# Substitutions in a nanobody designed against CARD18

The target was mammalian caspase recruitment domain-containing protein 18 (CARD18). Its binding site was mostly helical and combined nonpolar side chains with an acidic stretch.

Target sequence: MADQLLRKKRRIFIHSVGAGTINALLDCLLEDEVISQEDMNKVRDENDTVMDKARVLIDLVTGKGPKSCCKFIKHLCEEDPQLASKMGLH

Starting nanobody: QVQLQESGGGLVQAGGSLRLSCTTSGLTFSILGLSWFRQAPGEEREFVGAISWRTGRTDYADSVKGRFTISRDNAKNTFYLQMNSLKTEDTAVYYCAAFVYVDDEDNTFKSYWGQGTQVTVSS

Backbone model:
């Protein structure tokens, strides 16, 4: 299940992702309607560090269920192949 | 069923060039990306580079950046690793791997690996 896979990769994502990839993921997930504008504002505006933004984002998506996690993983693989490889998504 | 087969390995002099191929079969529009890895004897498998299927974006390990290029040929269902300015440190078995999304209830992501092709760089 995609949500179980994402839970296993939570720590690596938080500690390895850069701001550019977070911004790309936010844009992709908003376009796919995985996240709302309110969700995007929370991740972007209510967190000061990249790691905190990453934490809120991955936890928010994980809480939305397996289909949302699947879309997250697809976008991550497309936007940041090297991070995806580091997370074992290859 | 998805299958991958590498080819194009062999013996090449340092400073030379070699092009590896990864021929895919059974792949559909569900492939997310293709990666190249390498493994020298007694070492762990090392990431070389990857190409995203939908966007064509490529990323490379620092050790090969500027020397290696990944491309694809849609007409032949083939991905390539162009290796230039080869060094003895590039000697390894090279593998391609495909990350695939399977749209079913239980299995959403799968990895498929080729058998590998030997590249030997002599001085």
């Amino acid at each position: 299940m995609a949500d179980q896979l994402l839970r296993k990769k939570r720590r690596i994502f938080i500690h390895s992702v850069g701001a550019g990839t977070i911004n790309a993921l936010l844009d992709c997930l908003l376009e796919d309607e995985v996240i709302s504008q309110e969700d995007m504002n929370k991740v972007r505006d209510e967190n000061d560090t990249v790691m905190d933004k990453a934490r809120v984002l991955i936890d928010l998506v994980t809480g939305k269920g397996p289909k949302s996690c699947c879309k997250f993983i697809k976008h991550l693989c497309e936007e940041d192949p090297q991070l995806a490889s580091k997370m074992g998504l290859h | 069923q998805v299958q991958l087969q590498e080819s194009g390995g062999g013996l090449v002099q340092a400073g030379g060039s070699l092009r590896l191929s990864c021929t895919t079969s059974g792949l559909t529009f569900s492939i997310l990306g293709l990666s190249w890895f390498r493994q020298a004897p007694g070492e762990e498998r090392e990431f070389v580079g990857a190409i995203s299927w939908r966007t064509g974006r490529t990323d490379y390990a620092d050790s090969v950046k500027g020397r290696f290029t990944i491309s694809r040929d849609n007409a032949k269902n083939t991905f390539y690793l162009q290796m230039n300015s080869l060094k003895t440190e590039d000697t390894a078995v090279y593998y391609c791997a495909a990350f695939v999304y399977v749209d079913d209830e239980d299995n959403t992501f799968k990895s498929y690996w080729g058998q590998g092709t030997q590249v030997t760089v002599s001085s």

Structures and binding outcomes were all predictions, unsupported by experimental affinity data. Numbering is sequential along each chain rather than by an antibody scheme.

Initially, the nanobody's CDR2 loop faced target residues Glu78 to Gln82, CDR1 and CDR3 lay around Lys74 and Cys77, and the framework reached Gln82, Ser85 and His90. The starting design was the first running best. All substitutions were in the binder.

## 1. Positions 32, 101 and 111

The variant carrying Leu32 to Tyr, Tyr101 to Trp and Ser111 to Leu showed a large loss of predicted affinity against the running best. Leu32 had rested on target Lys74 and Cys77, Tyr101 on Cys70 and Lys74, and Ser111 had hydrogen-bonded to the His90 backbone. Three larger side chains may have crowded the interface, but the variant could not be placed reliably.

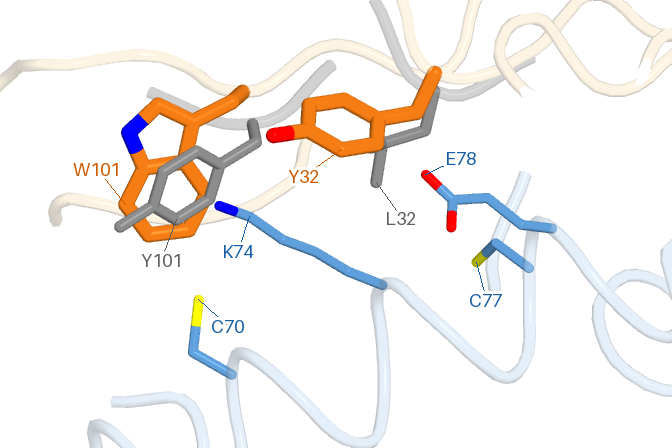
Tyr101 to Trp and Leu32 to Tyr, overlaid on the earlier pose near target Cys70, Lys74 and Cys77, with old side chains gray, new ones orange and target residues blue. These views use one predicted model apiece and draw its polar contacts as dashes; the text goes by what most predictions agree on, which may be fewer bonds.

## 2. Positions 32 and 99

Leu32 to Ile with Phe99 to Trp was flagged for a predicted affinity loss. Phe99, in CDR3, had lain against target Cys77, Leu89 and His90. Both replacements were hydrophobic, suggesting that shape also mattered, although the binding geometry was uncertain.

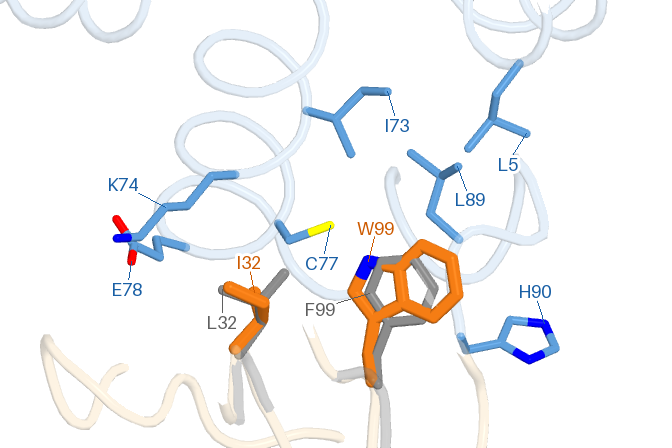
Phe99 to Trp and Leu32 to Ile near target Lys74, Cys77 and Leu89.

## 3. Positions 59 and 99

Under Asp59 to Val and Phe99 to His, predicted affinity moved sharply downward. Asp59, in CDR2, had contacted target Pro81 and hydrogen-bonded to the Gln82 backbone, despite the like charge of nearby Asp80. Valine could not make that side-chain bond, and histidine brought polarity to a largely nonpolar patch. No dependable pose emerged to test either explanation.

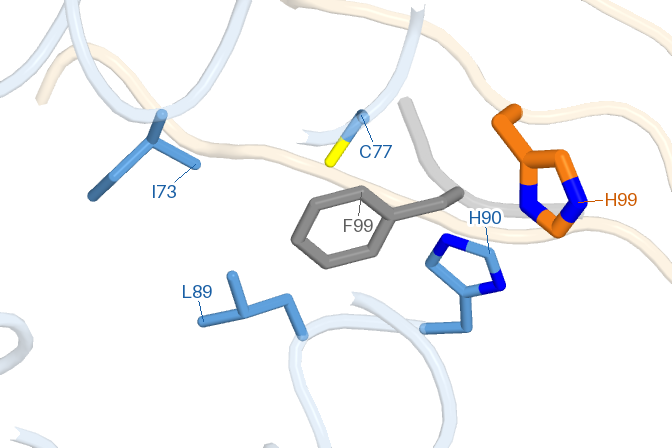
Phe99 to His beside target Ile73, Cys77, Leu89 and His90.

## 4. Positions 32 and 98

Introducing Leu32 to His and Ala98 to Ser gave much looser predicted binding. Leu32 had offered a nonpolar surface to target Cys77, while Ala98 had only grazed His90. Both positions became more polar, but the modelled complex was too uncertain to reveal a cause.

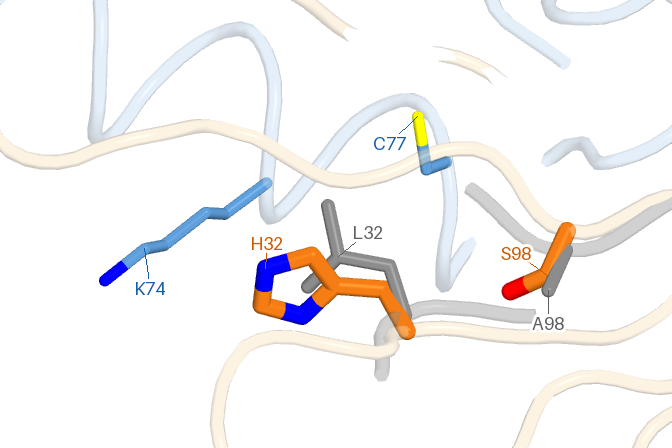
Leu32 to His and Ala98 to Ser, overlaid on the earlier pose near target Lys74 and Cys77.

## 5. Positions 52, 57 and 59

Compared with the running best, the binder carrying Ser52 to Thr, Arg57 to Glu and Asp59 to Tyr lost predicted affinity. Position 52 traded target Glu78 for Pro81, and Tyr59 spread across Pro81, Gln82 and Ser85, hydrogen-bonding to the Pro81 backbone. Arg57 had bonded to the Glu79 backbone, whereas Glu57 made no lasting contact, plausibly because the acidic stretch repelled it.

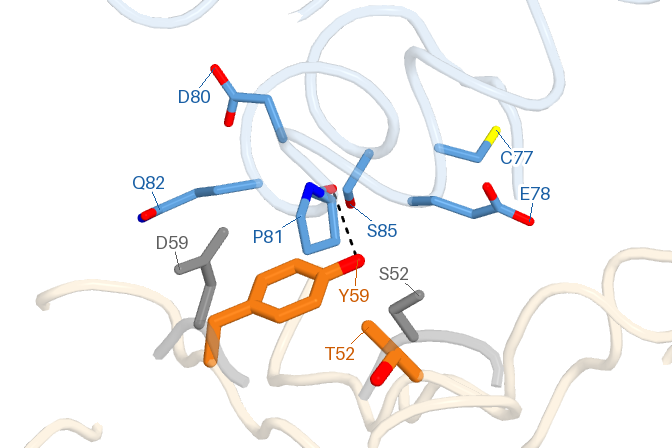
Asp59 to Tyr and Ser52 to Thr near target Glu78, Pro81, Gln82 and Ser85.

## 6. Positions 54 and 99

Arg54 to His with Phe99 to His was flagged for a large predicted affinity loss. Arg54 had formed a salt bridge with target Glu78, which the shorter, mostly neutral histidine was unlikely to preserve. The phenyl ring against Leu89 was also gone. The pose was unresolved, and the two effects could not be separated.

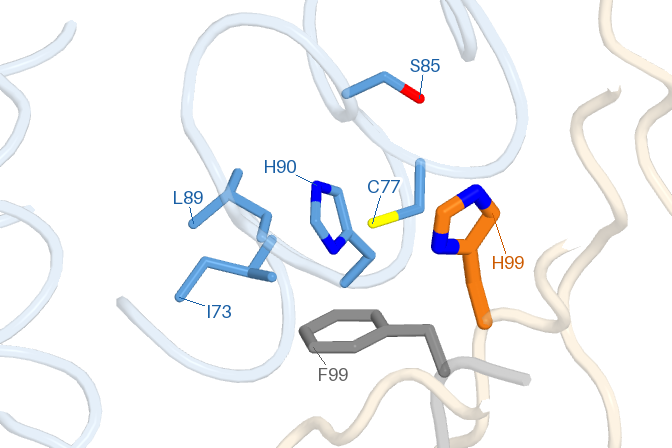
Phe99 to His near target Cys77, Ser85, Leu89 and His90.

## 7. Positions 33, 101 and 102

Under Gly33 to Val, Tyr101 to Phe and Val102 to Leu, predicted affinity moved sharply upward. Gly33, in CDR1, had made no stable contact, whereas Val33 nestled against target Cys77 and Pro81, probably filling a nonpolar gap. Phe101 still met Cys70 and Lys74, and position 102 remained out of contact.

Elsewhere, binder Ser35 gained a hydrogen bond to target Ser85, Ser52 bonded to the Cys77 backbone, and Phe37 reached Leu89, although a few earlier contacts lapsed. No substitution was tested alone, and all three entered the new running best.

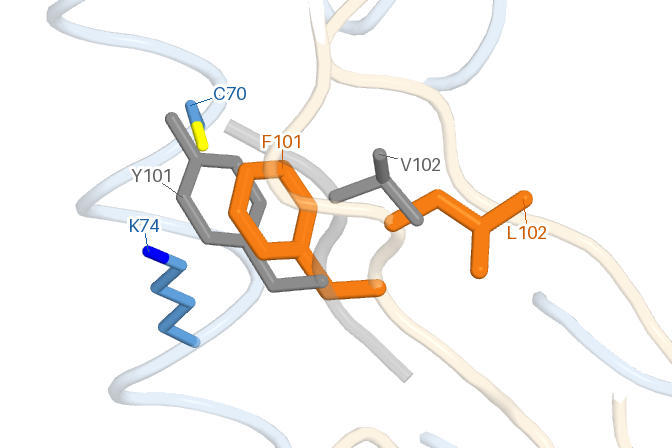
Tyr101 to Phe and Val102 to Leu, shown with target Cys70 and Lys74.

## 8. Positions 35, 59 and 101

With Ser35 to Arg, Asp59 to Leu and Phe101 to Met, predicted binding became much looser. Arg35 exchanged the bond to target Ser85 for contacts with His90 and the Leu89 backbone. Leu59 stayed on Pro81 and Gln82 without a hydrogen bond, and Met101 kept Cys70 and Lys74. The binder shifted, possibly to accommodate the long arginine, and its Phe37 left target Leu89.

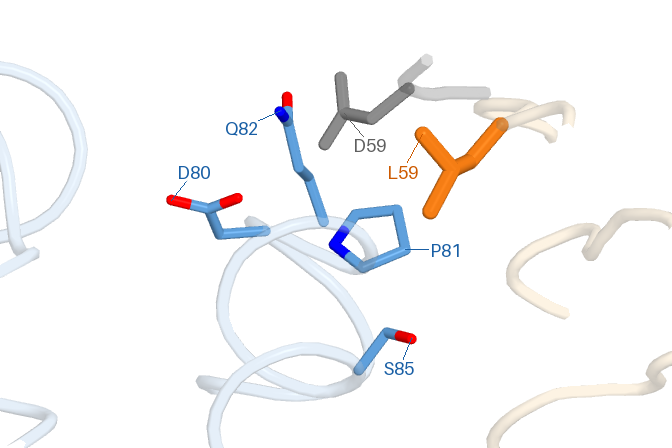
Asp59 to Leu beside target Asp80, Pro81 and Gln82.

## 9. Positions 32 and 33

The binder carrying Leu32 to Tyr and Val33 to Tyr showed far lower predicted affinity than the running best. Both original residues had touched target Cys77, and Val33 also Pro81. Two aromatic rings may have exceeded the available space, but no trustworthy pose was obtained.

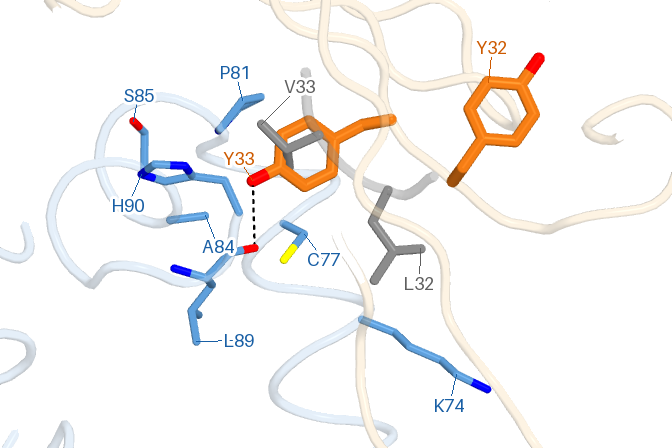
Val33 to Tyr and Leu32 to Tyr near target Lys74, Cys77 and Pro81.

## 10. Positions 54 and 57

Arg54 to Lys with Arg57 to Lys was flagged for a predicted affinity gain. Lys54 kept the salt bridge to target Glu78 and also lay against that residue. Lys57 retained the Glu79 backbone bond and the Pro81 contact, adding packing on Glu79. The slimmer lysines may have fitted more closely while preserving positive charge. This variant became the running best.

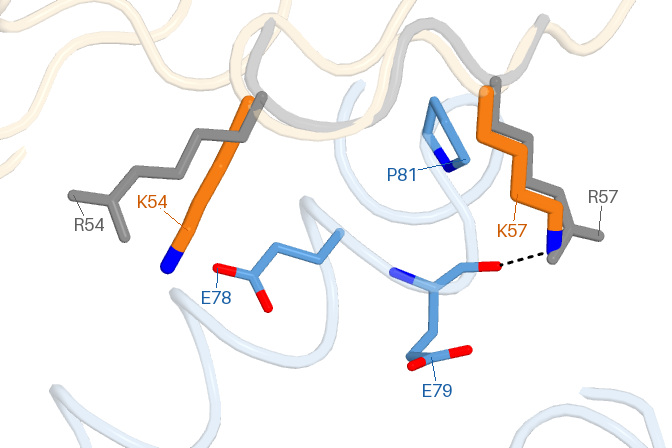
Arg57 to Lys and Arg54 to Lys beside target Glu78, Glu79 and Pro81.

## 11. Positions 57 and 59

Under Lys57 to Leu and Asp59 to Val, predicted affinity fell steeply. Leu57 kept target Pro81 but lost Glu79, while Val59 remained on Pro81 and Gln82 without the backbone bond. Binder Ser35 also lost its bond to target Ser85. Nonpolar contact apparently did not make up for the missing polar interactions.

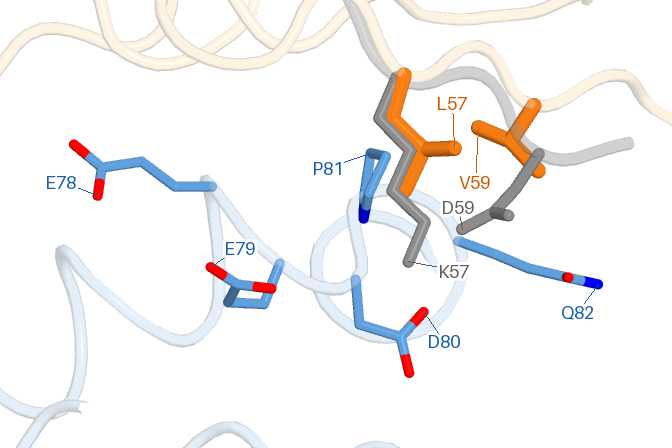
Asp59 to Val and Lys57 to Leu along target Glu78 to Gln82.

## 12. Positions 57 and 101

Introducing Lys57 to His and Phe101 to Ile gave much looser predicted binding. His57 kept target Pro81 but not Glu79, and Ile101 kept Lys74 but not Cys70. Both replacements may have been too short. Binder Ser35 and Phe37 also disengaged from target Ser85 and Leu89.

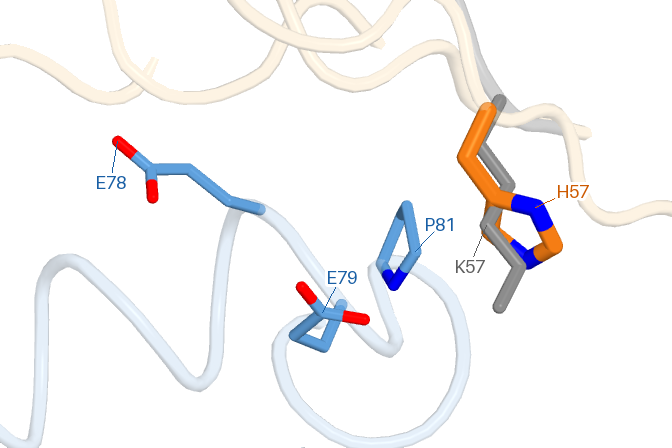
Lys57 to His near target Glu78, Glu79 and Pro81.

## 13. Positions 101 and 109

Relative to the running best, Phe101 to Val with Phe109 to Ser produced a large loss of predicted affinity. The two CDR3 rings had together covered target Ala2, Leu5, Cys70, Ile73 and Lys74, a surface their smaller replacements only brushed. A new salt bridge from binder Asp103 to target Lys74 apparently could not offset the lost hydrophobic burial.

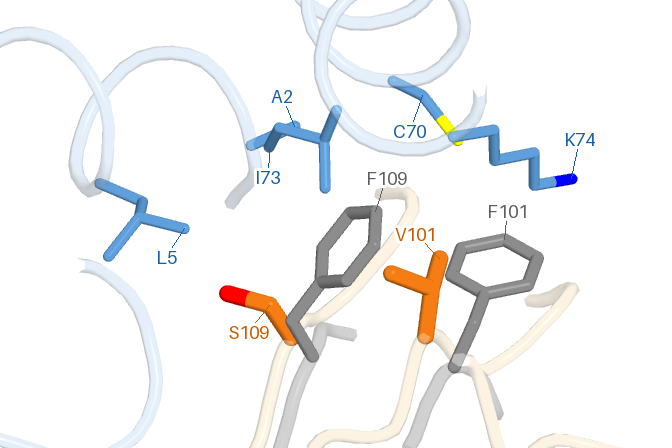
Phe109 to Ser and Phe101 to Val near target Leu5, Cys70, Ile73 and Lys74.

## 14. Positions 53 and 55

Trp53 to Val with Thr55 to Ser was flagged for a predicted affinity gain. Neither residue at position 53 held a stable target contact. Ser55 kept threonine's packing on target Glu78 and added a hydrogen bond to its backbone. That bond may have helped, though an indirect effect of position 53 remained possible. Both substitutions joined the running best.

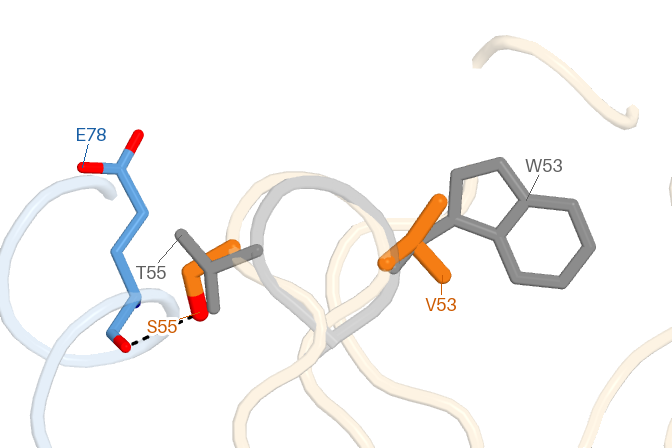
Thr55 to Ser and Trp53 to Val, shown with target Glu78.

## 15. Positions 52, 101 and 109

Under Ser52 to Asn, Phe101 to Thr and Phe109 to Trp, predicted affinity dropped sharply. Asn52 bonded to the backbone of target Glu78 instead of Cys77. Thr101 lost Cys70 and scarcely reached Lys74, while Trp109 kept only Ile73, losing Ala2, Leu5 and Cys70. The binder moved and CDR1 left target Cys77, suggesting that a larger ring did not ensure a better fit.

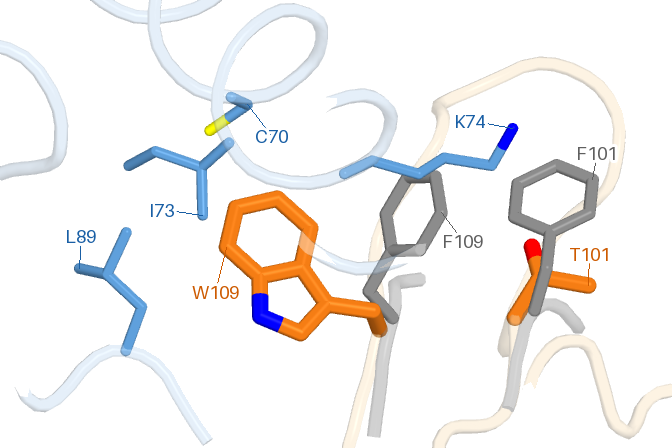
Phe109 to Trp and Phe101 to Thr near target Cys70, Ile73 and Lys74, with the earlier binder overlaid on the new pose.

## 16. Positions 50 and 59

With Ala50 to Phe and Asp59 to Gln, predicted binding became much looser. Ala50 had touched only target Pro81, whereas Phe50 extended to Gln82, Ser85 and His90. Gln59 kept Gln82 but lost Pro81. The pose shifted, separating binder Val33, Ser35 and Phe37 from target Cys77, Ser85 and Leu89, perhaps because the ring acted as a wedge.

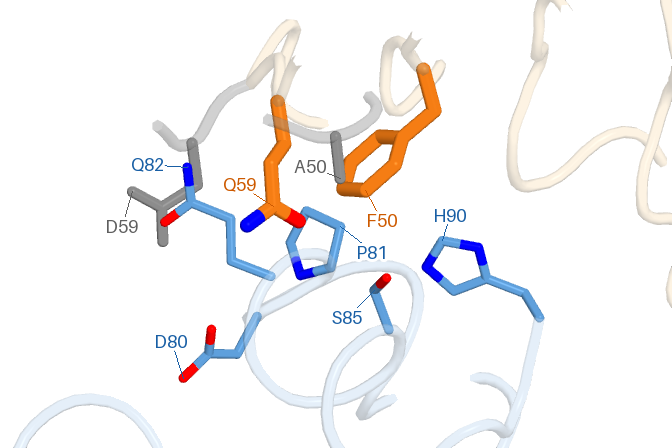
Ala50 to Phe and Asp59 to Gln near target Pro81, Gln82, Ser85 and His90.

## Final design and target preferences

Variant 14 was the best overall, with a confidently modelled interface and far stronger predicted binding than the start. It combined the substitutions of variants 7, 10 and 14.

Final nanobody: QVQLQESGGGLVQAGGSLRLSCTTSGLTFSILVLSWFRQAPGEEREFVGAISVKSGKTDYADSVKGRFTISRDNAKNTFYLQMNSLKTEDTAVYYCAAFVFLDDEDNTFKSYWGQGTQVTVSS

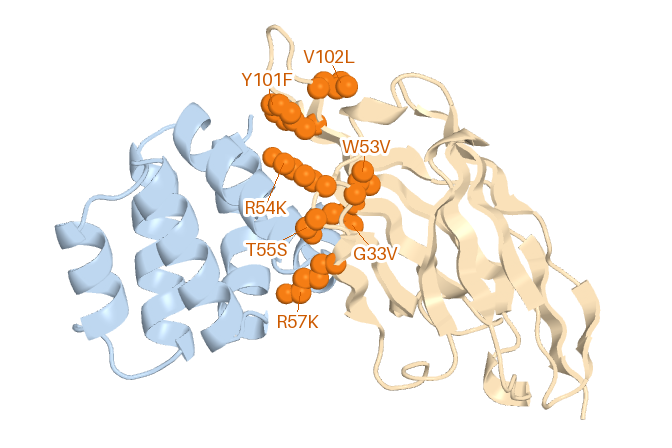
The final complex, with the target pale blue, the binder pale orange and side chains that differ from the start as orange spheres.

The predictions favored phenylalanine at binder positions 99, 101 and 109, covering the nonpolar surface around target Leu5, Cys70, Ile73 and Leu89, with aliphatic Leu32 and Val33 against Cys77. They also favored small residues nearby: Ser35 bonding to target Ser85, and Ala50 against Pro81. Framework Phe37 and Trp113 met target Leu89, and Phe47 met Gln82 and Ser85.

Along the target's acidic stretch, the preferred binder residues were lysines at 54 and 57 for Glu78 and Glu79, and serines at 52 and 55 for backbone hydrogen bonds. Every variant replacing binder Asp59 fared worse, despite its proximity to target Asp80.

The predictions argued against bulky residues at binder positions 32, 33, 35 and 50, against shrinking or enlarging the CDR3 rings, and against removing the positive charges from CDR2. Because substitutions were always combined, these preferences remained inferences rather than isolated effects.